Side-chain requirements of a nanobody designed against a STAS/SEC14 domain-containing protein

The target, a STAS/SEC14 domain-containing protein from Gammaproteobacteria, was represented by this sequence: MSDTDTPGFYLVFAEGADSAALYANFDAVRLREDLFIVYAAMTRSEVYHAVRDLTAPKALMAAPLAAHPKFRGMDAGALKWLKQRSND

The starting nanobody had this sequence: QVQLVESGGGLVQAGGSLRLSCAASGFPESIYSMNWFRRAPGKEREFVAAIIISKDREFYTDSVQGRFTISRDHAKNTVSLQMNSLRPEDTAVYYCAAIYASPGLFRTYWGQGTRVTVSA

Predicted structure:
Amino acid sequence: MSDTDTPGFYLVFAEGADSAALYANFDAVRLREDLFIVYAAMTRSEVYHAVRDLTAPKALMAAPLAAHPKFRGMDAGALKWLKQRSND
Amino acid sequence: QVQLVESGGGLVQAGGSLRLSCAASGFPESIYSMNWFRRAPGKEREFVAAIIISKDREFYTDSVQGRFTISRDHAKNTVSLQMNSLRPEDTAVYYCAAIYASPGLFRTYWGQGTRVTVSA
């Protein structure tokens, strides 16, 4: 079935993005400066273009996550945020 | 066919208040969020405030936090921005933006803007 009917996680690097606009328009958590995870019922292309258009980053990458990432040295809270949006 | 119409701009003295409105029409399905952006003379457009329609969650840029309030009329697809304690640096054209999202389709729609001038 369509991936766009079920929310997915996307790793997003968005250099210089307007973070208020990001949080306003996406369910997202910050890992560190310019690095986020976005939870959305959208395709990779849709996430990329939406983040580009709404937050105006100088550089942008969006990639789907197949599984929860492992962390070291990142901002606190991302694991809890991930668990709250998956099979927890 | 999709239309966003802003209103309520004008000239106001510093410390004063204005209320902006944005009426949305022509959308085939529910809007995800309504946003206000602004563009000051000689500057780039910046985010001001947003409301996530399904959750009534509000977001504000730091410089307007505590002074501006975004709200919506659930029945009319109308979003308002109450702007209090206005400062000369709030002078800008204010744009309403609607984010429409459904499976396979993501679109941002922009209004034509309403001018706010805050005099010292």
């Amino acid at each position: 079935m369509s991936d766009t009917d079920t929310p997915g996680f996307y790793l997003v690097f968005a250099e210089g993005a307007d973070s208020a606009a990001l949080y306003a328009n996406f369910d997202a958590v910050r890992l560190r400066e310019d690095l986020f995870i976005v939870y959305a019922a959208m395709t990779r292309s849709e996430v990329y273009h939406a983040v580009r258009d709404l937050t105006a980053p100088k550089a942008l990458m969006a990639a789907p996550l197949a599984a929860h990432p492992k962390f070291r040295g990142m901002d606190a809270g991302a694991l809890k945020w991930l668990k709250q949006r998956s099979n927890d | 066919q999709v239309q966003l119409v802003e209103s309520g701009g004008g000239l106001v003295q510093a410390g004063g208040s204005l209320r902006l409105s944005c009426a949305a029409s022509g959308f085939p399905e529910s809007i995800y969020s309504m946003n206000w952006f602004r563009r000051a003379p000689g500057k780039e457009r910046e985010f001001v405030a947003a409301i996530i329609i399904s959750k009534d969650r509000e977001f504000y840029t730091d410089s307007v936090q505590g002074r501006f309030t975004i709200s919506r009329d659930h029945a009319k697809n109308t979003v308002s921005l109450q702007m209090n304690s206005l400062r000369p640096e709030d002078t800008a054209v204010y744009y309403c933006a609607a984010i429409y999202a459904s499976p396979g389709l993501f679109r941002t729609y922009w209004g034509q803007g309403t001018r706010v001038t805050v005099s010292a």

The site comprised two largely helical stretches of the target, Asp18 to Phe26 and Ala41 to Leu54. Initially, the nanobody's Ser33 and Asn35 in CDR1 hydrogen-bonded to target Asn25, its Phe47 and Phe59 covered the surface around target Ala24, and CDR3 lay against the second stretch. Residues below belong to the nanobody unless assigned to the target. All contacts and outcomes were derived from scoring the interfaces of predicted structures, and none was measured.

The first variant, with valine in place of Phe59 in CDR2 and serine in place of Pro103 in CDR3, scored below the starting design. Phe59 had rested on target Tyr23 and Ala24, while Pro103 had only grazed the target. The variant could not be placed reliably, leaving the cause uncertain.

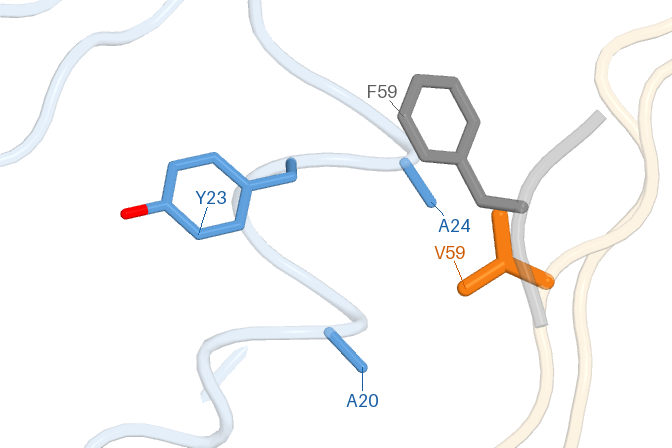
Valine (orange) in place of Phe59 (gray), with target Ala20, Tyr23 and Ala24 (blue). Only one of the repeated predictions is pictured each time, with dashes for its possible hydrogen bonds; the text follows the consensus of the predictions, so the two can differ.

Phenylalanine in place of Tyr32 in CDR1, with tyrosine in place of Phe59, scored about level with the start and was not kept. Both rings retained their partners, target Asn25 for the former and target Tyr23 and Ala24 for the latter, suggesting that neither hydroxyl mattered much.

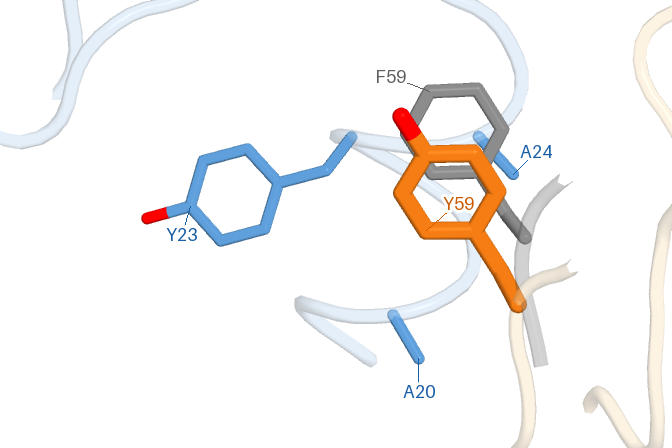
Tyrosine in place of Phe59, with target Ala20, Tyr23 and Ala24.

Serine in place of Leu105 and isoleucine in place of Thr108, both in CDR3, scored far above the start. Threonine had scarcely reached target Leu54, whereas isoleucine packed against it, a plausible hydrophobic gain. Position 105 lost its backbone hydrogen bond to target Glu46, but Thr61 gained a hydrogen bond to target Asp18. The mutations were not tested separately, and both entered the working design.

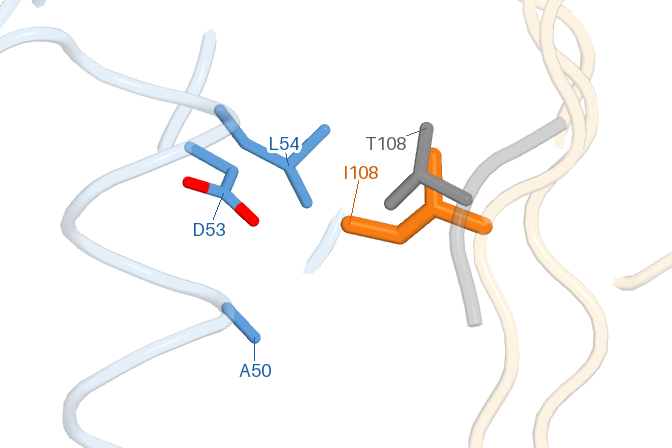
Isoleucine in place of Thr108, with target Ala50, Asp53 and Leu54.

With alanine in place of Ser33 and valine in place of Phe106 in CDR3, the score fell far below that of the working design. Alanine lacked the hydroxyl that had bonded to target Asn25, and the smaller valine reached target Met42 but no longer target Ala50. Either loss could have contributed.

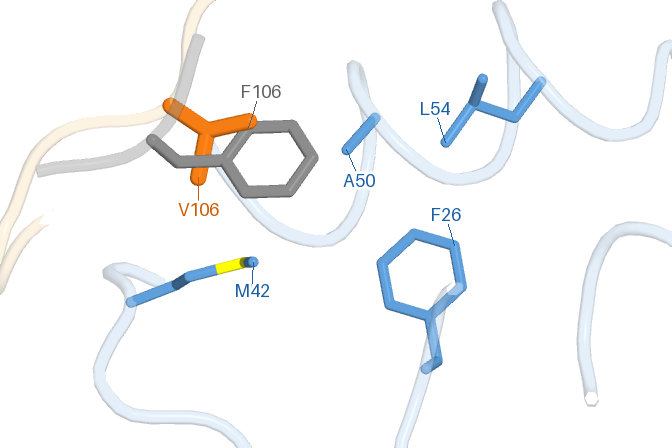
Valine in place of Phe106, with target Met42 and Ala50.

Lysine in place of Ser33, with proline in place of Asn35, also scored far below the working design. No dependable pose emerged. Both hydrogen-bonding partners of target Asn25 had been replaced, and proline may also have distorted the strand carrying position 35.

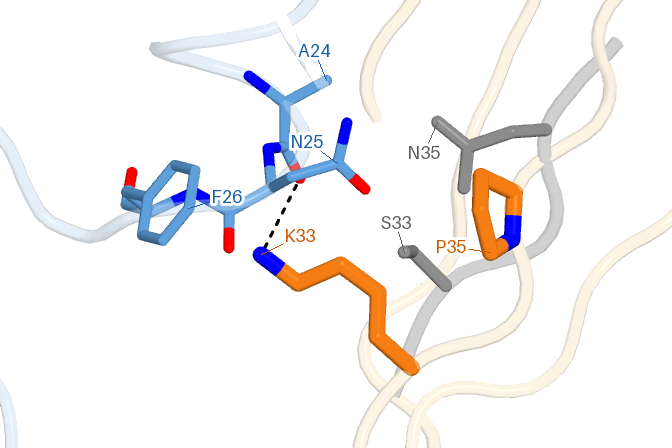
Lysine in place of Ser33 and proline in place of Asn35, with target Asn25.

A variant with serine in place of Pro103 and aspartate in place of Gly104 scored below the working design. Proline had lain against target Asp5, and glycine had formed a backbone hydrogen bond with target Thr4. Their replacements only brushed target Glu46, whose negative charge may have disfavored aspartate.

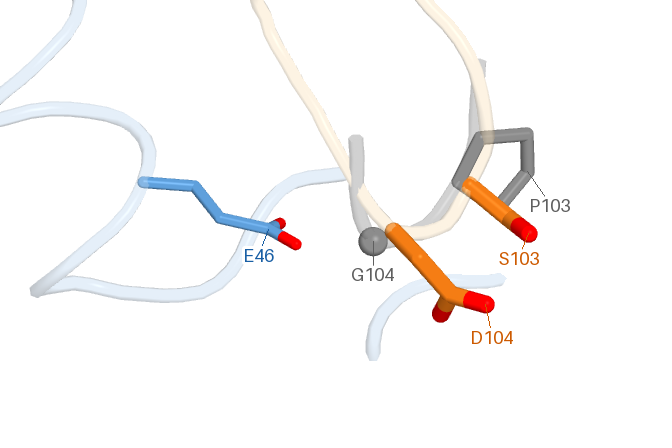
Serine in place of Pro103 and aspartate in place of Gly104, overlaid in the new pose with target Glu46.

Glutamine in place of Gly104 and glycine in place of Ile108 scored far below the working design. The pose shifted, the backbone bond to target Thr4 disappeared, and position 108 had no side chain left to cover target Leu54. This was consistent with a need for hydrophobic bulk there.

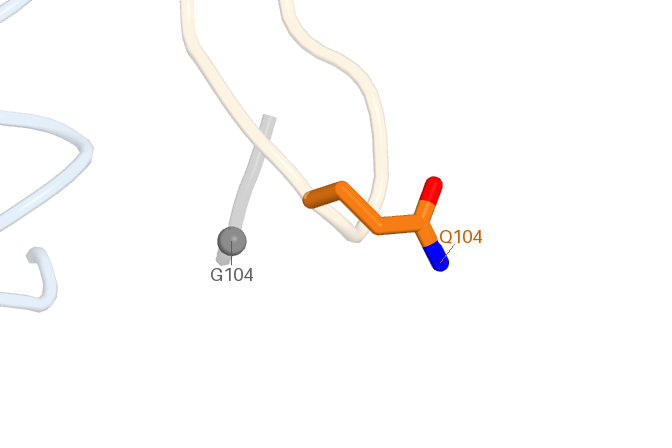
Glutamine in place of Gly104, overlaid in the new pose.

Arginine in place of Tyr32, with phenylalanine in place of Ile99 in CDR3, scored above the working design. Isoleucine had contacted target Asn25 and Leu54; the larger ring added target Phe26 and Ala50, and may have better filled the space between the two stretches. Arginine gave up the tyrosine's contact with target Asn25. The pose shifted, bringing framework Phe37 onto target Ala21 and the Phe47 backbone into a hydrogen bond with target Asp18. Both mutations were carried forward.

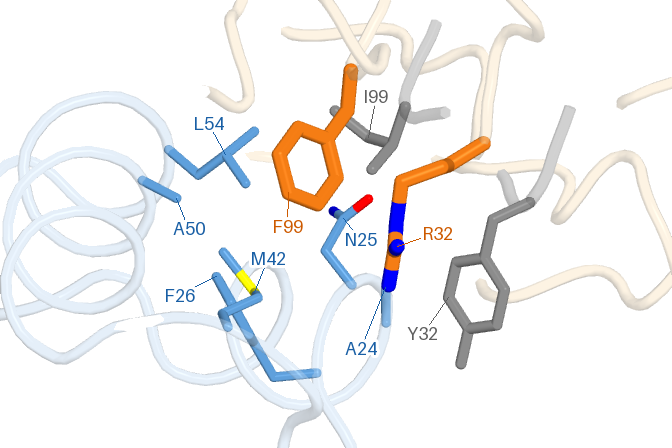
Phenylalanine in place of Ile99 and arginine in place of Tyr32, with target Asn25, Phe26, Ala50 and Leu54.

Histidine in place of Ser33 and methionine in place of Phe106 scored below this new working design. Methionine preserved the packing against target Met42 and Glu46, but histidine lost the hydrogen bond to target Asn25, and Phe47 lost its bond to target Asp18. These polar losses seemed the likelier cause.

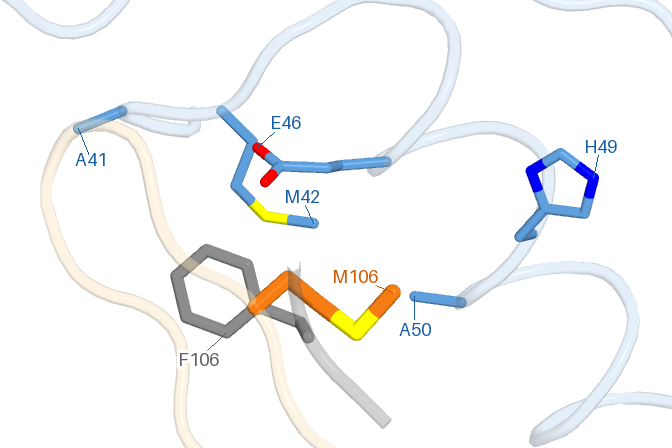
Methionine in place of Phe106, with target Met42, Glu46 and Ala50.

Leucine in place of Asn35, with isoleucine in place of the nanobody's Ala50 in CDR2, scored far below the working design. The complex could not be modelled with confidence. Leucine could not reproduce the amide's hydrogen bond to target Asn25, and isoleucine may have crowded target Ala24, which alanine had just touched.

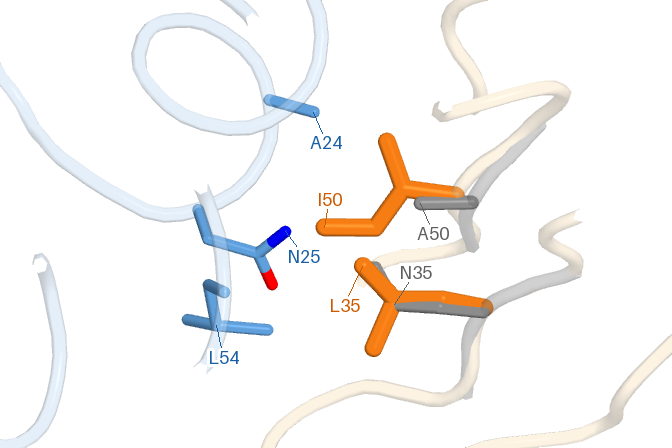
Leucine in place of Asn35 and isoleucine in place of nanobody Ala50, overlaid on the earlier pose with target Ala24 and Asn25.

With methionine in place of Phe59 and aspartate in place of Phe106, the score was again far below the working design's. Methionine still covered target Ala24, but aspartate lost the ring's packing against target Met42 and Glu46. A carboxylate probably suited neither the nonpolar neighbor nor the acidic one.

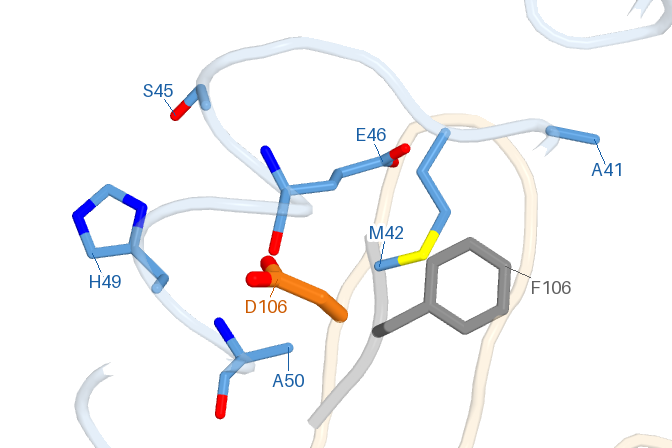
Aspartate in place of Phe106, with target Met42 and Glu46.

Threonine in place of Asn35 and histidine in place of Phe106 scored far below the working design, with no reliable placement. Threonine may have been too short to bond to target Asn25, and histidine too polar to replace the phenyl ring against target Met42.

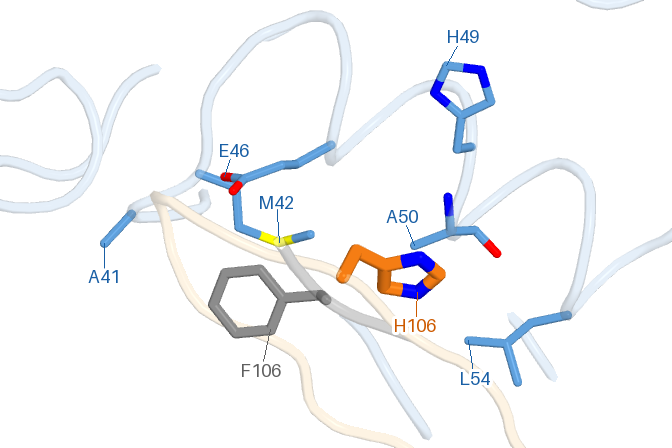
Histidine in place of Phe106, overlaid on the earlier pose with target Met42 and Glu46.

Pairing phenylalanine in place of Asn35 with glutamate in place of Gly104 put the score far below the working design's. The pose was uncertain, but the ring offered no equivalent hydrogen bond to target Asn25, and glutamate added negative charge where glycine had skimmed target Glu46.

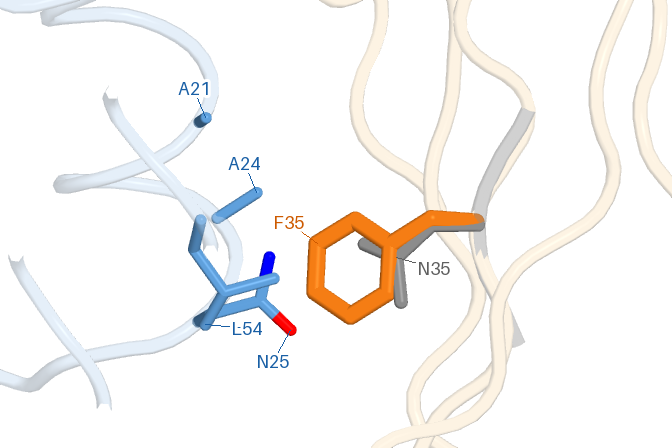
Phenylalanine in place of Asn35, overlaid on the earlier pose with target Ala24 and Asn25.

Arginine in place of Phe59, with isoleucine in place of Phe106, scored on a par with the working design and was not adopted. Arginine still lay against target Ala24, and isoleucine against target Met42 and Glu46. Neither position appeared to require a ring, although a new hydrogen bond from Arg45 to the backbone of target Asp53 may have masked a cost.

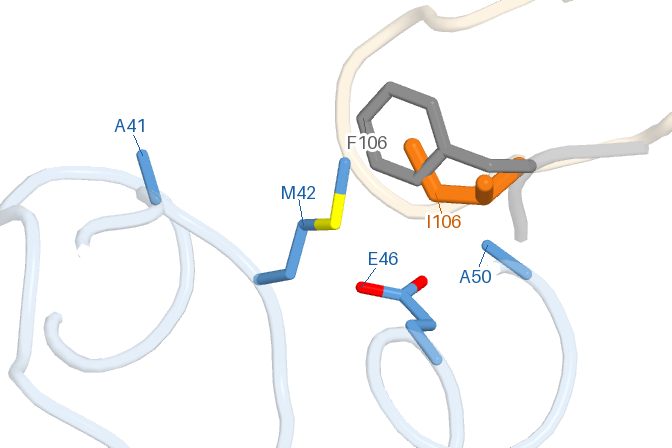
Isoleucine in place of Phe106, with target Met42 and Glu46.

Glutamine in place of Asn35 and aspartate in place of Phe59 scored far below the working design and yielded no trustworthy pose. Glutamine kept the amide, but its extra length may have misaligned it with target Asn25. Aspartate, meanwhile, was a poor chemical match for target Ala24.

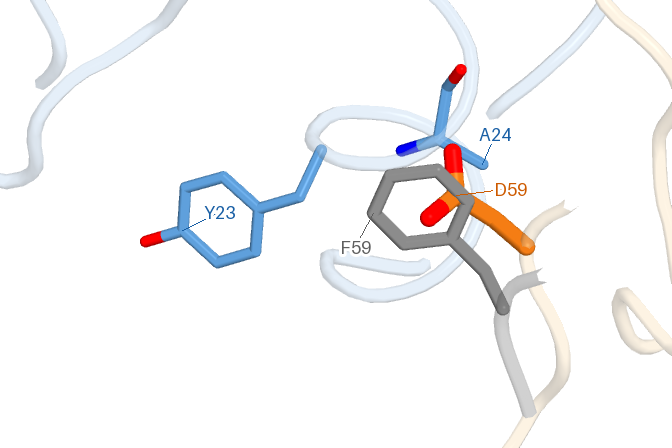
Aspartate in place of Phe59, with target Tyr23 and Ala24.

A variant carrying arginine in place of Gly104 and methionine in place of Ile108 scored below the working design. Arginine, like glycine, hardly engaged target Glu46. Methionine retained target Asp53 and Leu54 but lost target Ala50, and Phe99 lost target Phe26, suggesting that branched isoleucine fitted better.

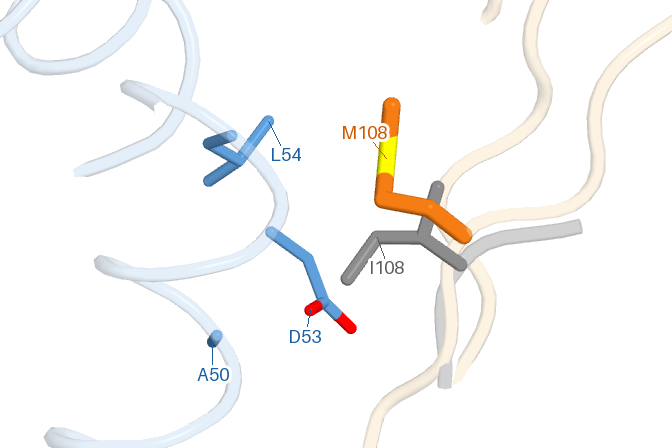
Methionine in place of Ile108, with target Ala50, Asp53 and Leu54.

Methionine in place of nanobody Ala50, with tyrosine in place of Phe59, scored far below the working design. The nanobody adopted a different pose, both positions leaving target Ala24 for target Pro7. Because the tyrosine had been tolerated earlier, bulk at position 50 was the more probable cause.

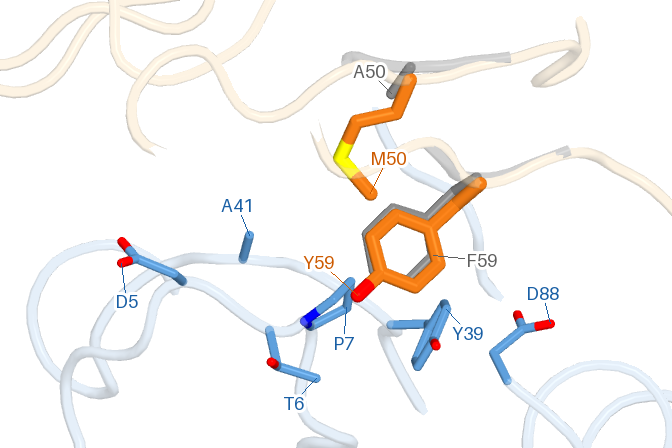
Methionine in place of nanobody Ala50 and tyrosine in place of Phe59, overlaid in the new pose with target Pro7, Tyr39 and Asp88.

In CDR3, glutamate in place of Tyr100 and valine in place of Ala101 scored below the working design. Neither original residue had contacted the target consistently. Valine reached target Met42, but the pose shifted, separating Phe37 from target Ala21 and breaking the Phe47 bond to target Asp18. These losses may have outweighed the gains.

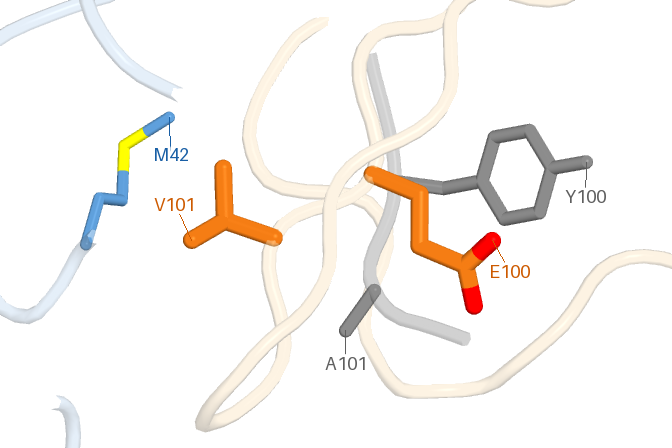
Glutamate in place of Tyr100 and valine in place of Ala101, overlaid in the new pose with target Met42.

Lysine in place of nanobody Ala50 and tyrosine in place of Ser105 scored far below the working design. Both small residues had made only glancing contact, with target Ala24 and Glu46 respectively. Crowding was plausible, but there was no dependable pose to confirm it.

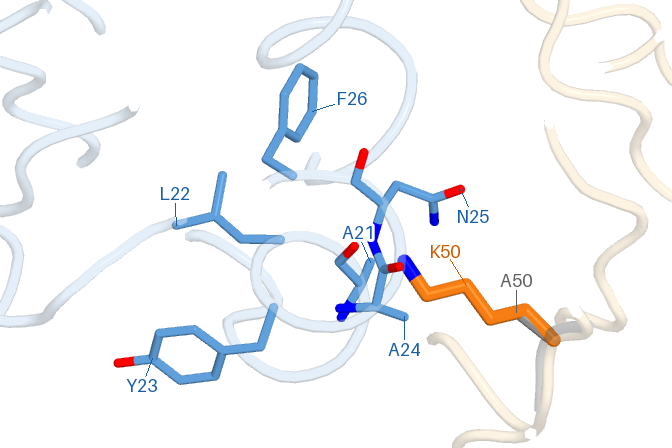
Lysine in place of nanobody Ala50, overlaid on the earlier pose with target Ala21, Ala24 and Asn25.

The best design therefore carried Arg32, Phe99, Ser105 and Ile108. It scored far above the start, and its interface was predicted with moderate confidence. Its sequence was: QVQLVESGGGLVQAGGSLRLSCAASGFPESIRSMNWFRRAPGKEREFVAAIIISKDREFYTDSVQGRFTISRDHAKNTVSLQMNSLRPEDTAVYYCAAFYASPGSFRIYWGQGTRVTVSA

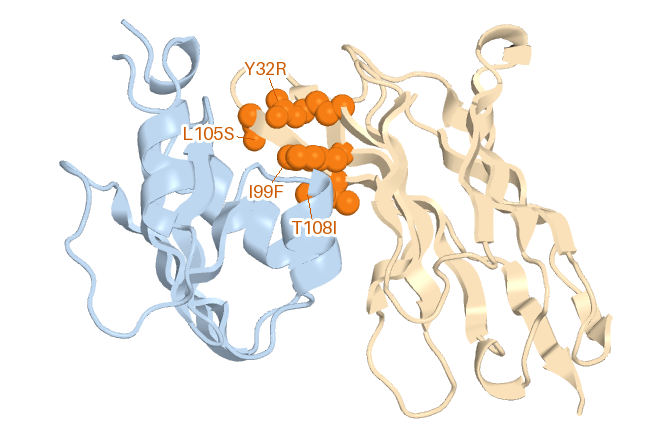
The final complex, with the target pale blue, the nanobody pale orange and the mutated side chains as orange spheres.

Overall, the predictions favored a small polar center surrounded by hydrophobic packing. Ser33 and Asn35 supplied hydrogen bonds to target Asn25, and every variant replacing either scored lower, though always alongside another mutation. Around them, the preferred arrangement had an aromatic ring at 99 spanning target Phe26 and Leu54, a branched hydrophobe at 108 against target Ala50 and Leu54, and a sizeable nonpolar residue at 106 on target Met42. Framework Phe37 and Phe47 covered the alanine-rich target helix, while position 59 tolerated phenylalanine, tyrosine or arginine. The predictions argued against enlarging nanobody Ala50, replacing Gly104, removing the side chain at 108, or placing acidic residues near target Glu46.